The target is a methyltransferase from an Actinomycetes bacterium, possibly a single domain of it. The site combines helical faces, an exposed strand edge and loops bearing aromatic side chains. The binder is a 67-residue minibinder.

Target sequence: MTAYGPGAERIRDAFPAAVMGVVEDGWENRWREFHKGVATGRFWIGPPWESASDELLAIVIDPGQAFGTGSHPTTRLCLELLDGVERGSLLDVGCGSGVLSIAAVKIGFGPASAFDFAQASVDAAIENAERNGVELHAWLGDALLDELPAADVAVANVTLPTVEAVLPRLTVDRIITSGYLVTEQPVAPGYRHEGRRELEGWAADLFVKATH

Starting binder: GDEEVRRLIERLKRLLRFVLKDVPYAPEILDAIRFLPATADGRLPVIVKEPDRDYPTIFYIPFEDVR

Modelled complex:
Amino acid sequence: MTAYGPGAERIRDAFPAAVMGVVEDGWENRWREFHKGVATGRFWIGPPWESASDELLAIVIDPGQAFGTGSHPTTRLCLELLDGVERGSLLDVGCGSGVLSIAAVKIGFGPASAFDFAQASVDAAIENAERNGVELHAWLGDALLDELPAADVAVANVTLPTVEAVLPRLTVDRIITSGYLVTEQPVAPGYRHEGRRELEGWAADLFVKATH
Amino acid sequence: GDEEVRRLIERLKRLLRFVLKDVPYAPEILDAIRFLPATADGRLPVIVKEPDRDYPTIFYIPFEDVR
Repeated sequence: MTAYGPGAERIRDAFPAAVMGVVEDGWENRWREFHKGVATGRFWIGPPWESASDELLAIVIDPGQAFGTGSHPTTRLCLELLDGVERGSLLDVGCGSGVLSIAAVKIGFGPASAFDFAQASVDAAIENAERNGVELHAWLGDALLDELPAADVAVANVTLPTVEAVLPRLTVDRIITSGYLVTEQPVAPGYRHEGRRELEGWAADLFVKATH
Repeated sequence: GDEEVRRLIERLKRLLRFVLKDVPYAPEILDAIRFLPATADGRLPVIVKEPDRDYPTIFYIPFEDVR
């Protein structure tokens, strides 16, 4: 075990079915090369070590210890829908890295509030908001248990069951939902369906509260 | 899908904090951990860099060991 440090030895002992290897020369570059920027609509989303497009609105997301920079089809669909919605206050349900909140602020939404059940997500969202020069109120919360603040617009890029469970608990004019496949659609009592976008087998929907 | 893998990564981070809590340089090791995309055969690649080693170690941890 002299070839491995005490941390690696502890991980091997904890996960004996794991396959082990040594990553040599260029390991940092290999990891960074995996996290590339992507253009989506008028946005560029990418890590701090990539050069943003001069022609697009840059959203700089540090992947940190997490996988992905927010280029997933559901994120891109939510951004497209957000860009078409009247600006106002924003609530980001299950915010992850904060990419949707940060983008929303940059296109004129505010104040923006965001929460996630994972502390690492909240920490990432705060760091990424600071990196992008945007104001974001982010906290650790459970969409199914906690009181949820009112907002003009909500975005919920989570799972279909979570979307359906959170919809009746929200006080919003409009909500953008995603995190499910094109073959799925949220059952949204109290909301009127306004539109759907699809990309690579994923879907996002815009709902308007039917309280008027 | 990506949401399941994201949840597995978050759970694995919590497990690694527990597994490494008494290891020398645990905070530095934990801060340096990097993940790669899940493999097609259901493993999470985790890159672990320790302060006094020249090269990181990579682990391919099966999903079932994280669930």

Every structure and binding outcome here is a computed prediction, not a measurement.

At the start, the binder's first helix lays L12, L15, L16, V19 and L20 against the target's G7, R10, I11, A14 and F15. Its second strand pairs with the target's backbone at V19 and G21, and a binder loop covers target W31 and F34. Each mutant is compared with the template, meaning the best design so far.

Which is predicted to bind more tightly, the E3->K/A32->K/V48->T mutant or the template?

Result: Neither; they look equivalent, and the template stays. Binder position 3 loses its contact with target T159, K32 finds no steady partner, and the more polar T48 only grazes target I11. The lost contacts seem to matter little here.

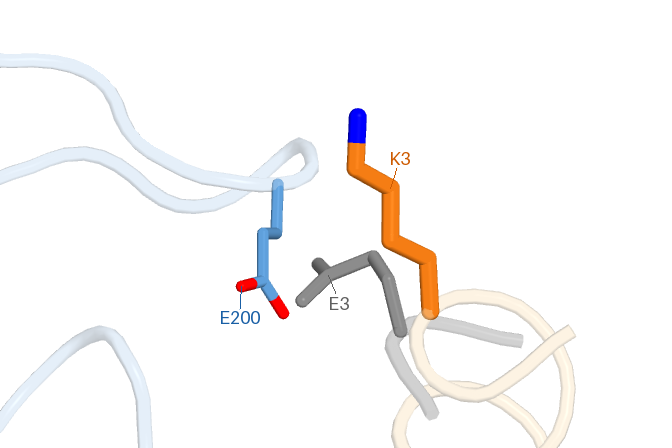
E3->K near target E200, with the old binder overlaid on the new pose, the old side chain gray, the new one orange and the target blue. These views use one predicted model apiece and draw its polar contacts as dashes; a bond that most other predictions lack is treated as absent in the text.

How should L30->Q/R34->Y/I61->Y rank against the template in predicted binding?

Result: Below it. In the template, binder L30 hydrogen-bonds through its backbone to target Q65, while R34 and I61 rest on target W31 and F15. The mutant cannot be placed reliably, so contacts cannot explain the drop.

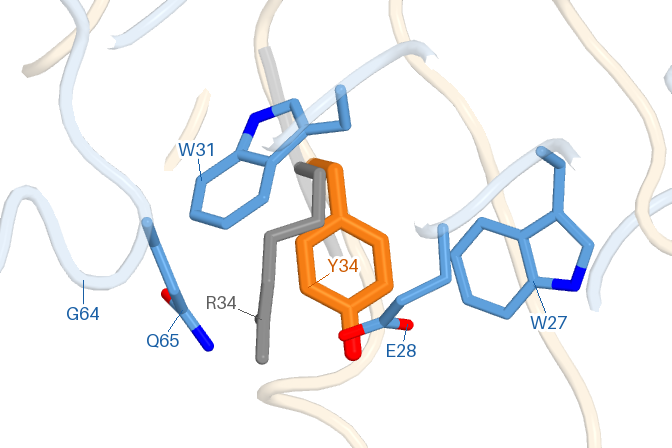
R34->Y, overlaid on the earlier pose, near target W27, W31 and Q65.

Is K13->Q/L15->F/V19->A expected to help or hurt binding?

Result: Neither, so the template stays. In the binder's first helix, the larger F15 reaches target A14 as well as target F15. Binder A19 loses valine's packing but keeps the backbone hydrogen bond to target R10, which gains a salt bridge with binder D22. Gains and losses may cancel.

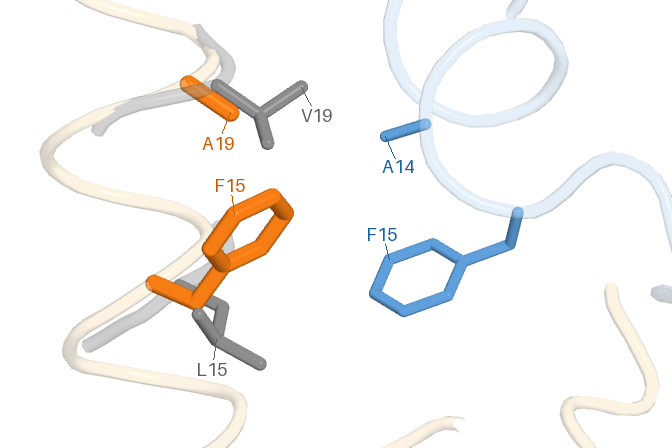
V19->A and L15->F beside target A14 and F15, with the old binder overlaid on the new pose.

If the template acquires E28->Q/Y55->R, which way does predicted binding move?

Result: Upward, most likely, and both changes carry forward. Binder Y55 has no steady partner, whereas arginine reaches from this loop to target V22 and forms a salt bridge with target D25. Binder position 28 makes no lasting contact either way. The charge pair is a plausible cause, though it is not tested alone and contacts with target F117 and Q65 also appear.

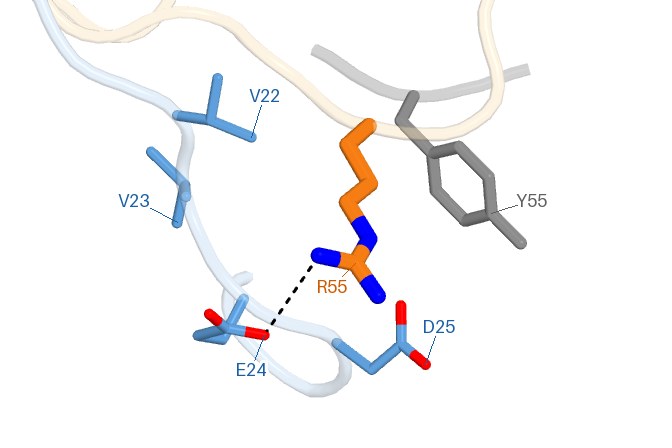
Y55->R beside target V22, V23, E24 and D25.

How is R17->A/P27->I/R34->V modelled to bind compared with the template?

Result: Far more tightly, and it becomes the template. Binder positions 17 and 27, one in each helix and previously idle, now both meet target W202, and I27 also touches target G179. Binder V34 lies against target W31 and F34, where arginine lay against W27 and W31. The pose shifts, pairing binder K21 with target E184 and setting binder Y25 on target F117 and A118, while binder E3, R6 and R7 lose contacts. Nonpolar side chains probably suit these aromatic surfaces, but no single change can claim the gain.

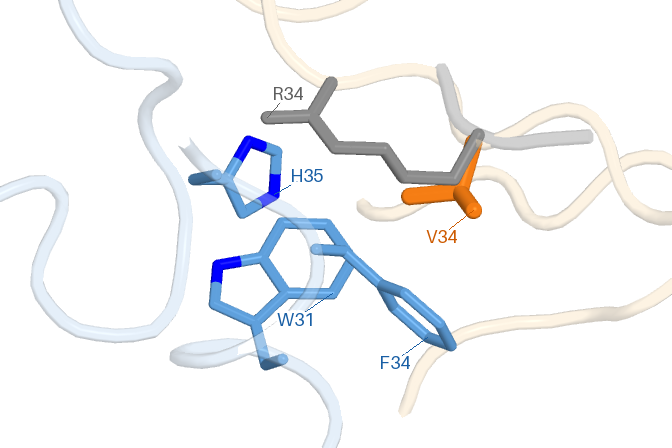
R34->V beside target W31, F34 and H35, with the old binder overlaid on the new pose.

What is the predicted verdict on Y25->H/K49->P?

Result: Beneficial, and both changes join the template. Binder H25 keeps a ring against target F117 and adds a hydrogen bond to target D116. Binder P49 keeps target W31 and A66, gives up W27, and may stiffen its loop. Nearby, binder D52 gains contact with target A118 and a hydrogen bond to the backbone of A120.

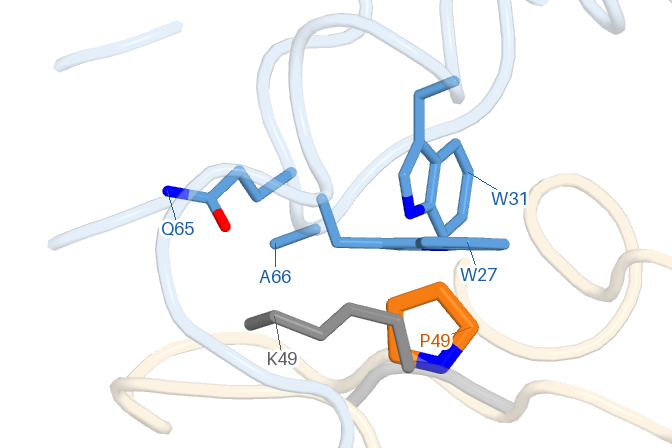
K49->P among target W27, W31, Q65 and A66.

Which is predicted to bind more tightly, H25->Y/R53->L or the template?

Result: The template, by far. Restoring the binder's tyrosine removes the hydrogen bond to target D116. Leucine cannot replace binder R53's hydrogen bond to the backbone of target A3, and only brushes target Y4 and G5. Binder D52 loses contacts too, so several polar anchors seem to fail together.

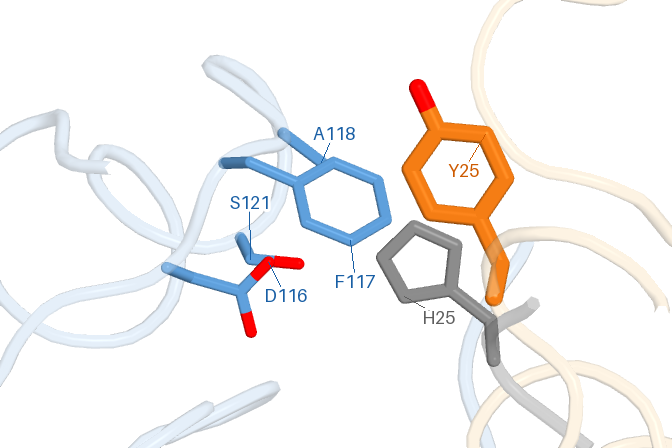
H25->Y beside target D116, F117, A118 and S121.

Where should K21->P/P51->L rank against the template in modelled binding?

Result: Far below it. Binder K21's salt bridge to target E184 disappears, and proline may also distort the end of the first helix, since neighboring L20 and D22 lose contacts. Binder L51 still meets target F67, although removing proline could loosen that loop.

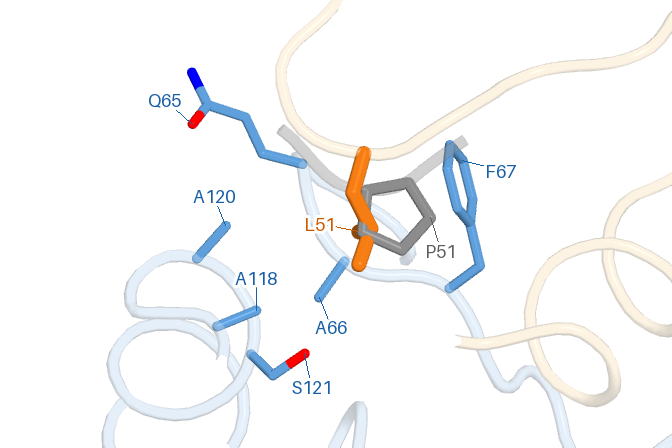
P51->L near target A66, F67 and A118.

Do the predictions say V19->A/L20->D/F59->I helps or hurts binding?

Result: It hurts greatly, and no dependable pose emerges. In the template, all three binder residues gather around target I11. Because V19->A appeared earlier in a neutral mutant, suspicion falls more on putting a charge into this nonpolar cluster or removing its aromatic ring.

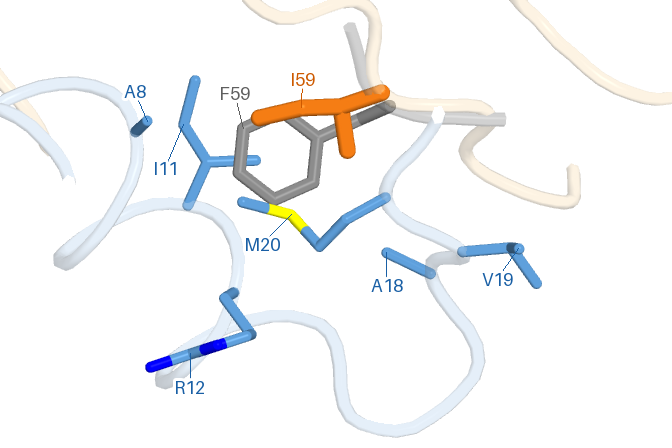
F59->I among target A8, I11, R12 and M20.

Suppose the template takes on L30->V/E50->R/R55->H: where does computed binding go?

Result: Steeply downward, most likely. The shorter binder V30 leaves target W202 for H72. Binder E50 hydrogen-bonds to the backbone of target G7 and A8, at the start of a helix, where negative charge is generally favorable. Arginine loses those bonds and approaches the like-charged target R12. Binder H55 has no steady contact, though R55 only skims the target in this template.

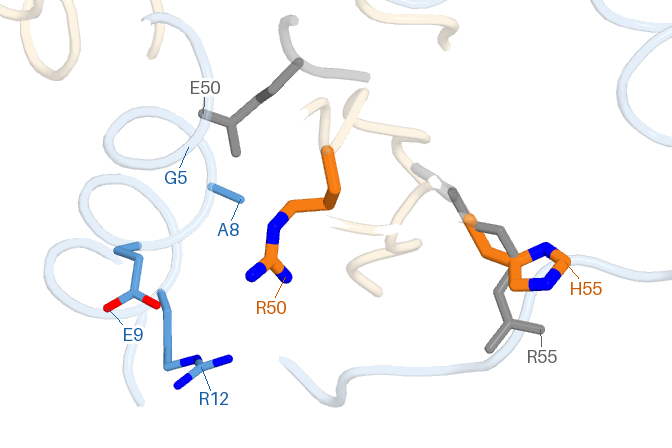
E50->R and R55->H with target G5, A8, E9 and R12, the old binder overlaid on the new pose.

How is L36->F/D52->N/D65->L expected to bind relative to the template?

Result: More weakly. Binder F36 adds contact with target R30, and binder L65 with target A17, but N52 loses aspartate's hydrogen bonds to the backbone of target Q119 and A120. Binder R43, Y60 and P62 also lose contacts. The added packing apparently does not cover these losses.

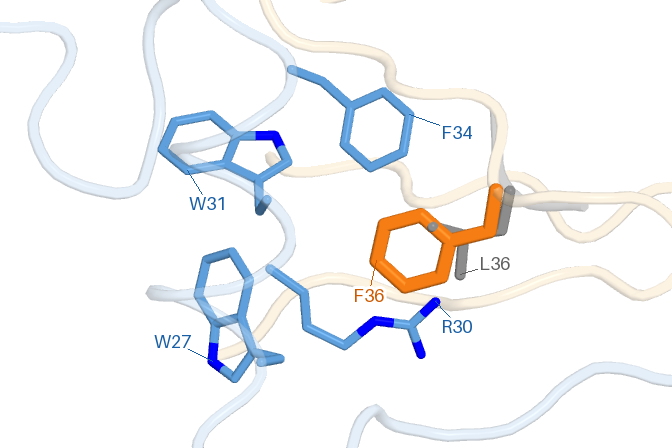
L36->F beside target W27, R30, W31 and F34.

What verdict do the predictions give K21->H/D65->K?

Result: Detrimental. Binder H21 hydrogen-bonds to target E184 in place of lysine's salt bridge, probably a poorer match because histidine is mostly uncharged. Binder position 65 moves from target F15 to A17, and binder R43 loses its bond to that alanine's backbone. Either change could be responsible.

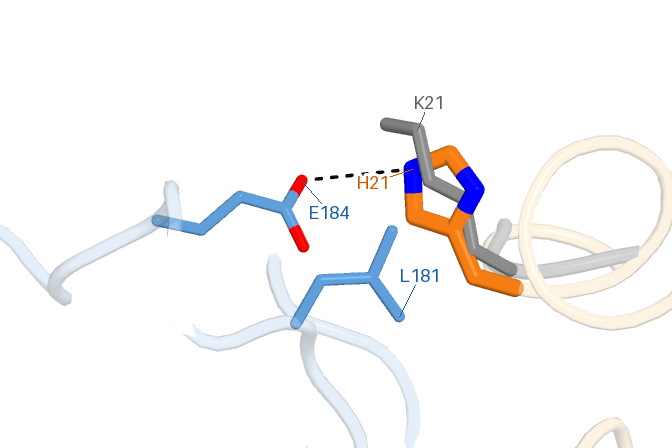
K21->H beside target L181 and E184.

Between I47->K/E50->R/D54->E and the template, which has the tighter predicted binding?

Result: The template. Binder R50 again lacks glutamate's hydrogen bonds to target G7 and A8. Binder K47 trades target W27 for W31 and brings charge to a largely nonpolar patch, while binder position 54 stays marginal. The repeated loss suggests that the target's helix start prefers an acidic partner.

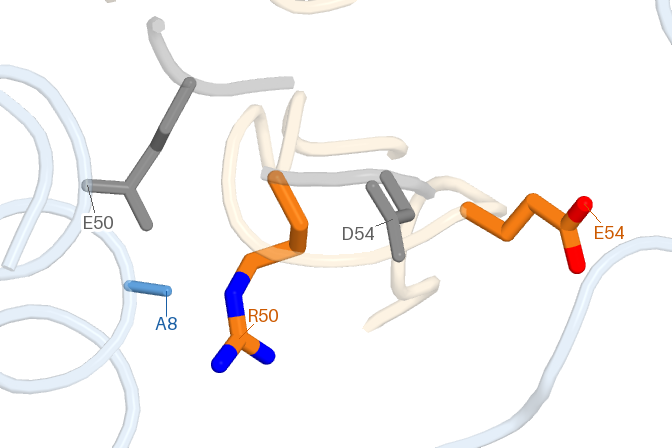
E50->R and D54->E with target A8, the old binder overlaid on the new pose.

How should I29->V/D52->E/T57->S rank against the template in computed binding?

Result: Below it. Binder E52 keeps the charge but loses the hold on target A118, Q119 and A120, suggesting that length matters too. Binder S57 lacks threonine's methyl group and its packing against target Y4 and A8. Binder V29 gives up only a faint touch on target G7.

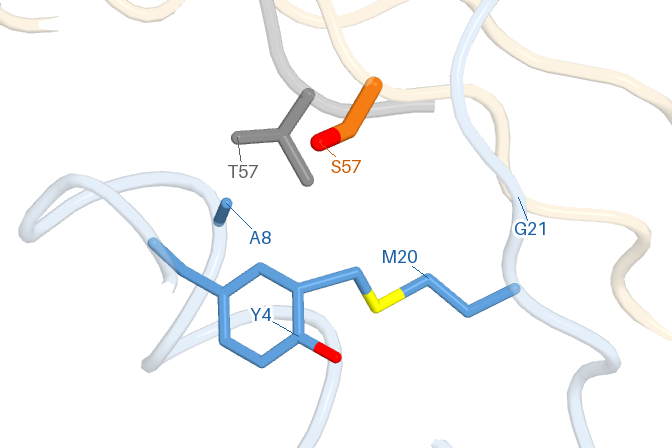
T57->S among target Y4, A8, M20 and G21.

Does I27->E/Q28->D help or hurt modelled binding?

Result: It hurts badly. Binder I27 nestles among target H72, N157, G179 and W202, and glutamate retains only H72. Binder D28 keeps target F67 but loses G96. Two adjacent acids are probably costly to bury here, and they fill the space less well.

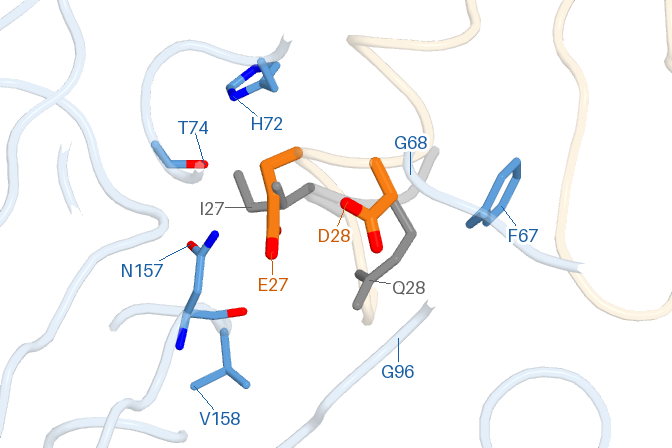
I27->E and Q28->D near target F67, H72, G96 and N157.

If L20->I/D22->Y/P24->F enters the template, which way is binding expected to move?

Result: Sharply downward, most likely. In the template, binder L20 meets target G7, R10 and I11, while binder D22 and P24 meet target P161 and F117. Two bulky rings might disrupt the turn between the binder's helices, but the mutant has no trustworthy pose to show this.

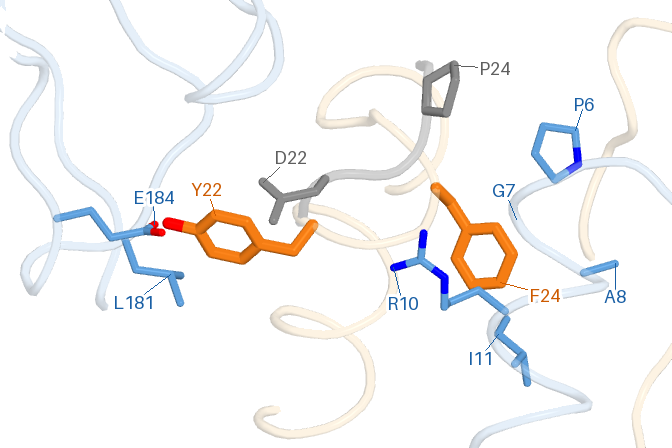
D22->Y and P24->F, overlaid on the earlier pose, near target P6, R10, L181 and E184.

How does D52->S/F59->S compare with the template in predicted binding?

Result: It is weaker. Binder S52 loses the hydrogen bonds to target Q119 and A120. Binder F59 spans target A8, I11, R12 and M20, whereas serine reaches only M20. Both losses plausibly contribute.

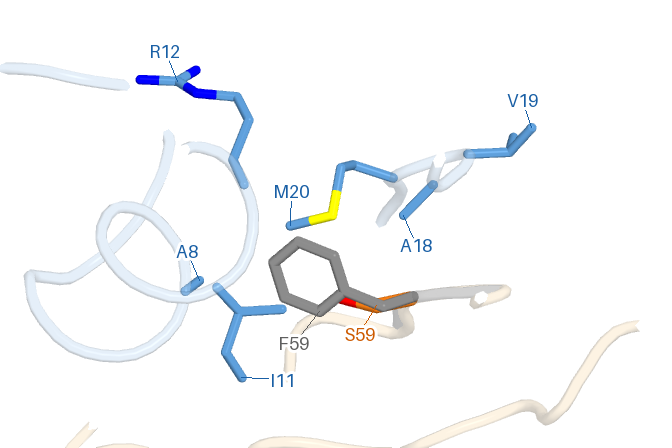
F59->S among target A8, I11, R12 and M20.

The best design overall carries R17->A/Y25->H/P27->I/E28->Q/R34->V/K49->P/Y55->R. It is predicted to bind far better than the start, with a confidently modelled interface.

Final binder: GDEEVRRLIERLKRLLAFVLKDVPHAIQILDAIVFLPATADGRLPVIVPEPDRDRPTIFYIPFEDVR

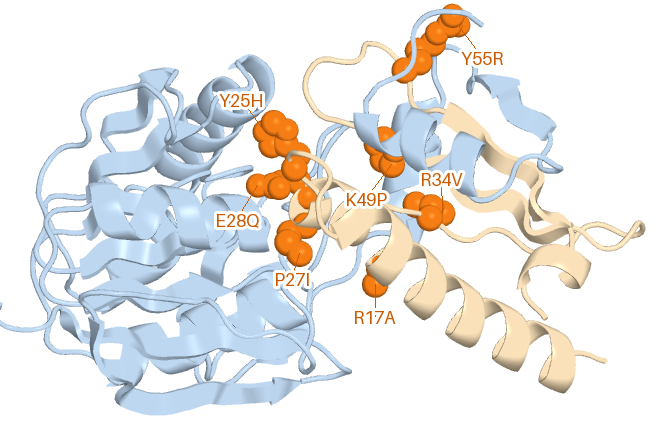
The final complex, with the target pale blue, the binder pale orange and the side chains that differ from the start as orange spheres.

The predictions favor nonpolar side chains on three parts of this target, though every mutant combines changes, so preferences at single positions are inferences. Binder A17, I27 and L30 surround target W202. Binder V34 and P49 meet target W31. Binder L20 and the aromatic F59 cover target I11, while neighboring binder I58 and Y60 pair with the target's strand edge.

Around these patches, the predictions favor well-placed polar groups on the binder: a positive K21 for target E184, a hydrogen-bonding ring at H25 for target D116, and R53 for the backbone of target A3. Acidic binder E50 and D52 suit the exposed backbone at the starts of two target helices, with the shorter acid preferred at 52.

They disfavor mutants that put acids at binder positions 20 or 27 and 28, arginine at 50 or proline at 21, or that remove the ring at 59. Extra packing is not expected to pay when it comes at the cost of the polar anchors.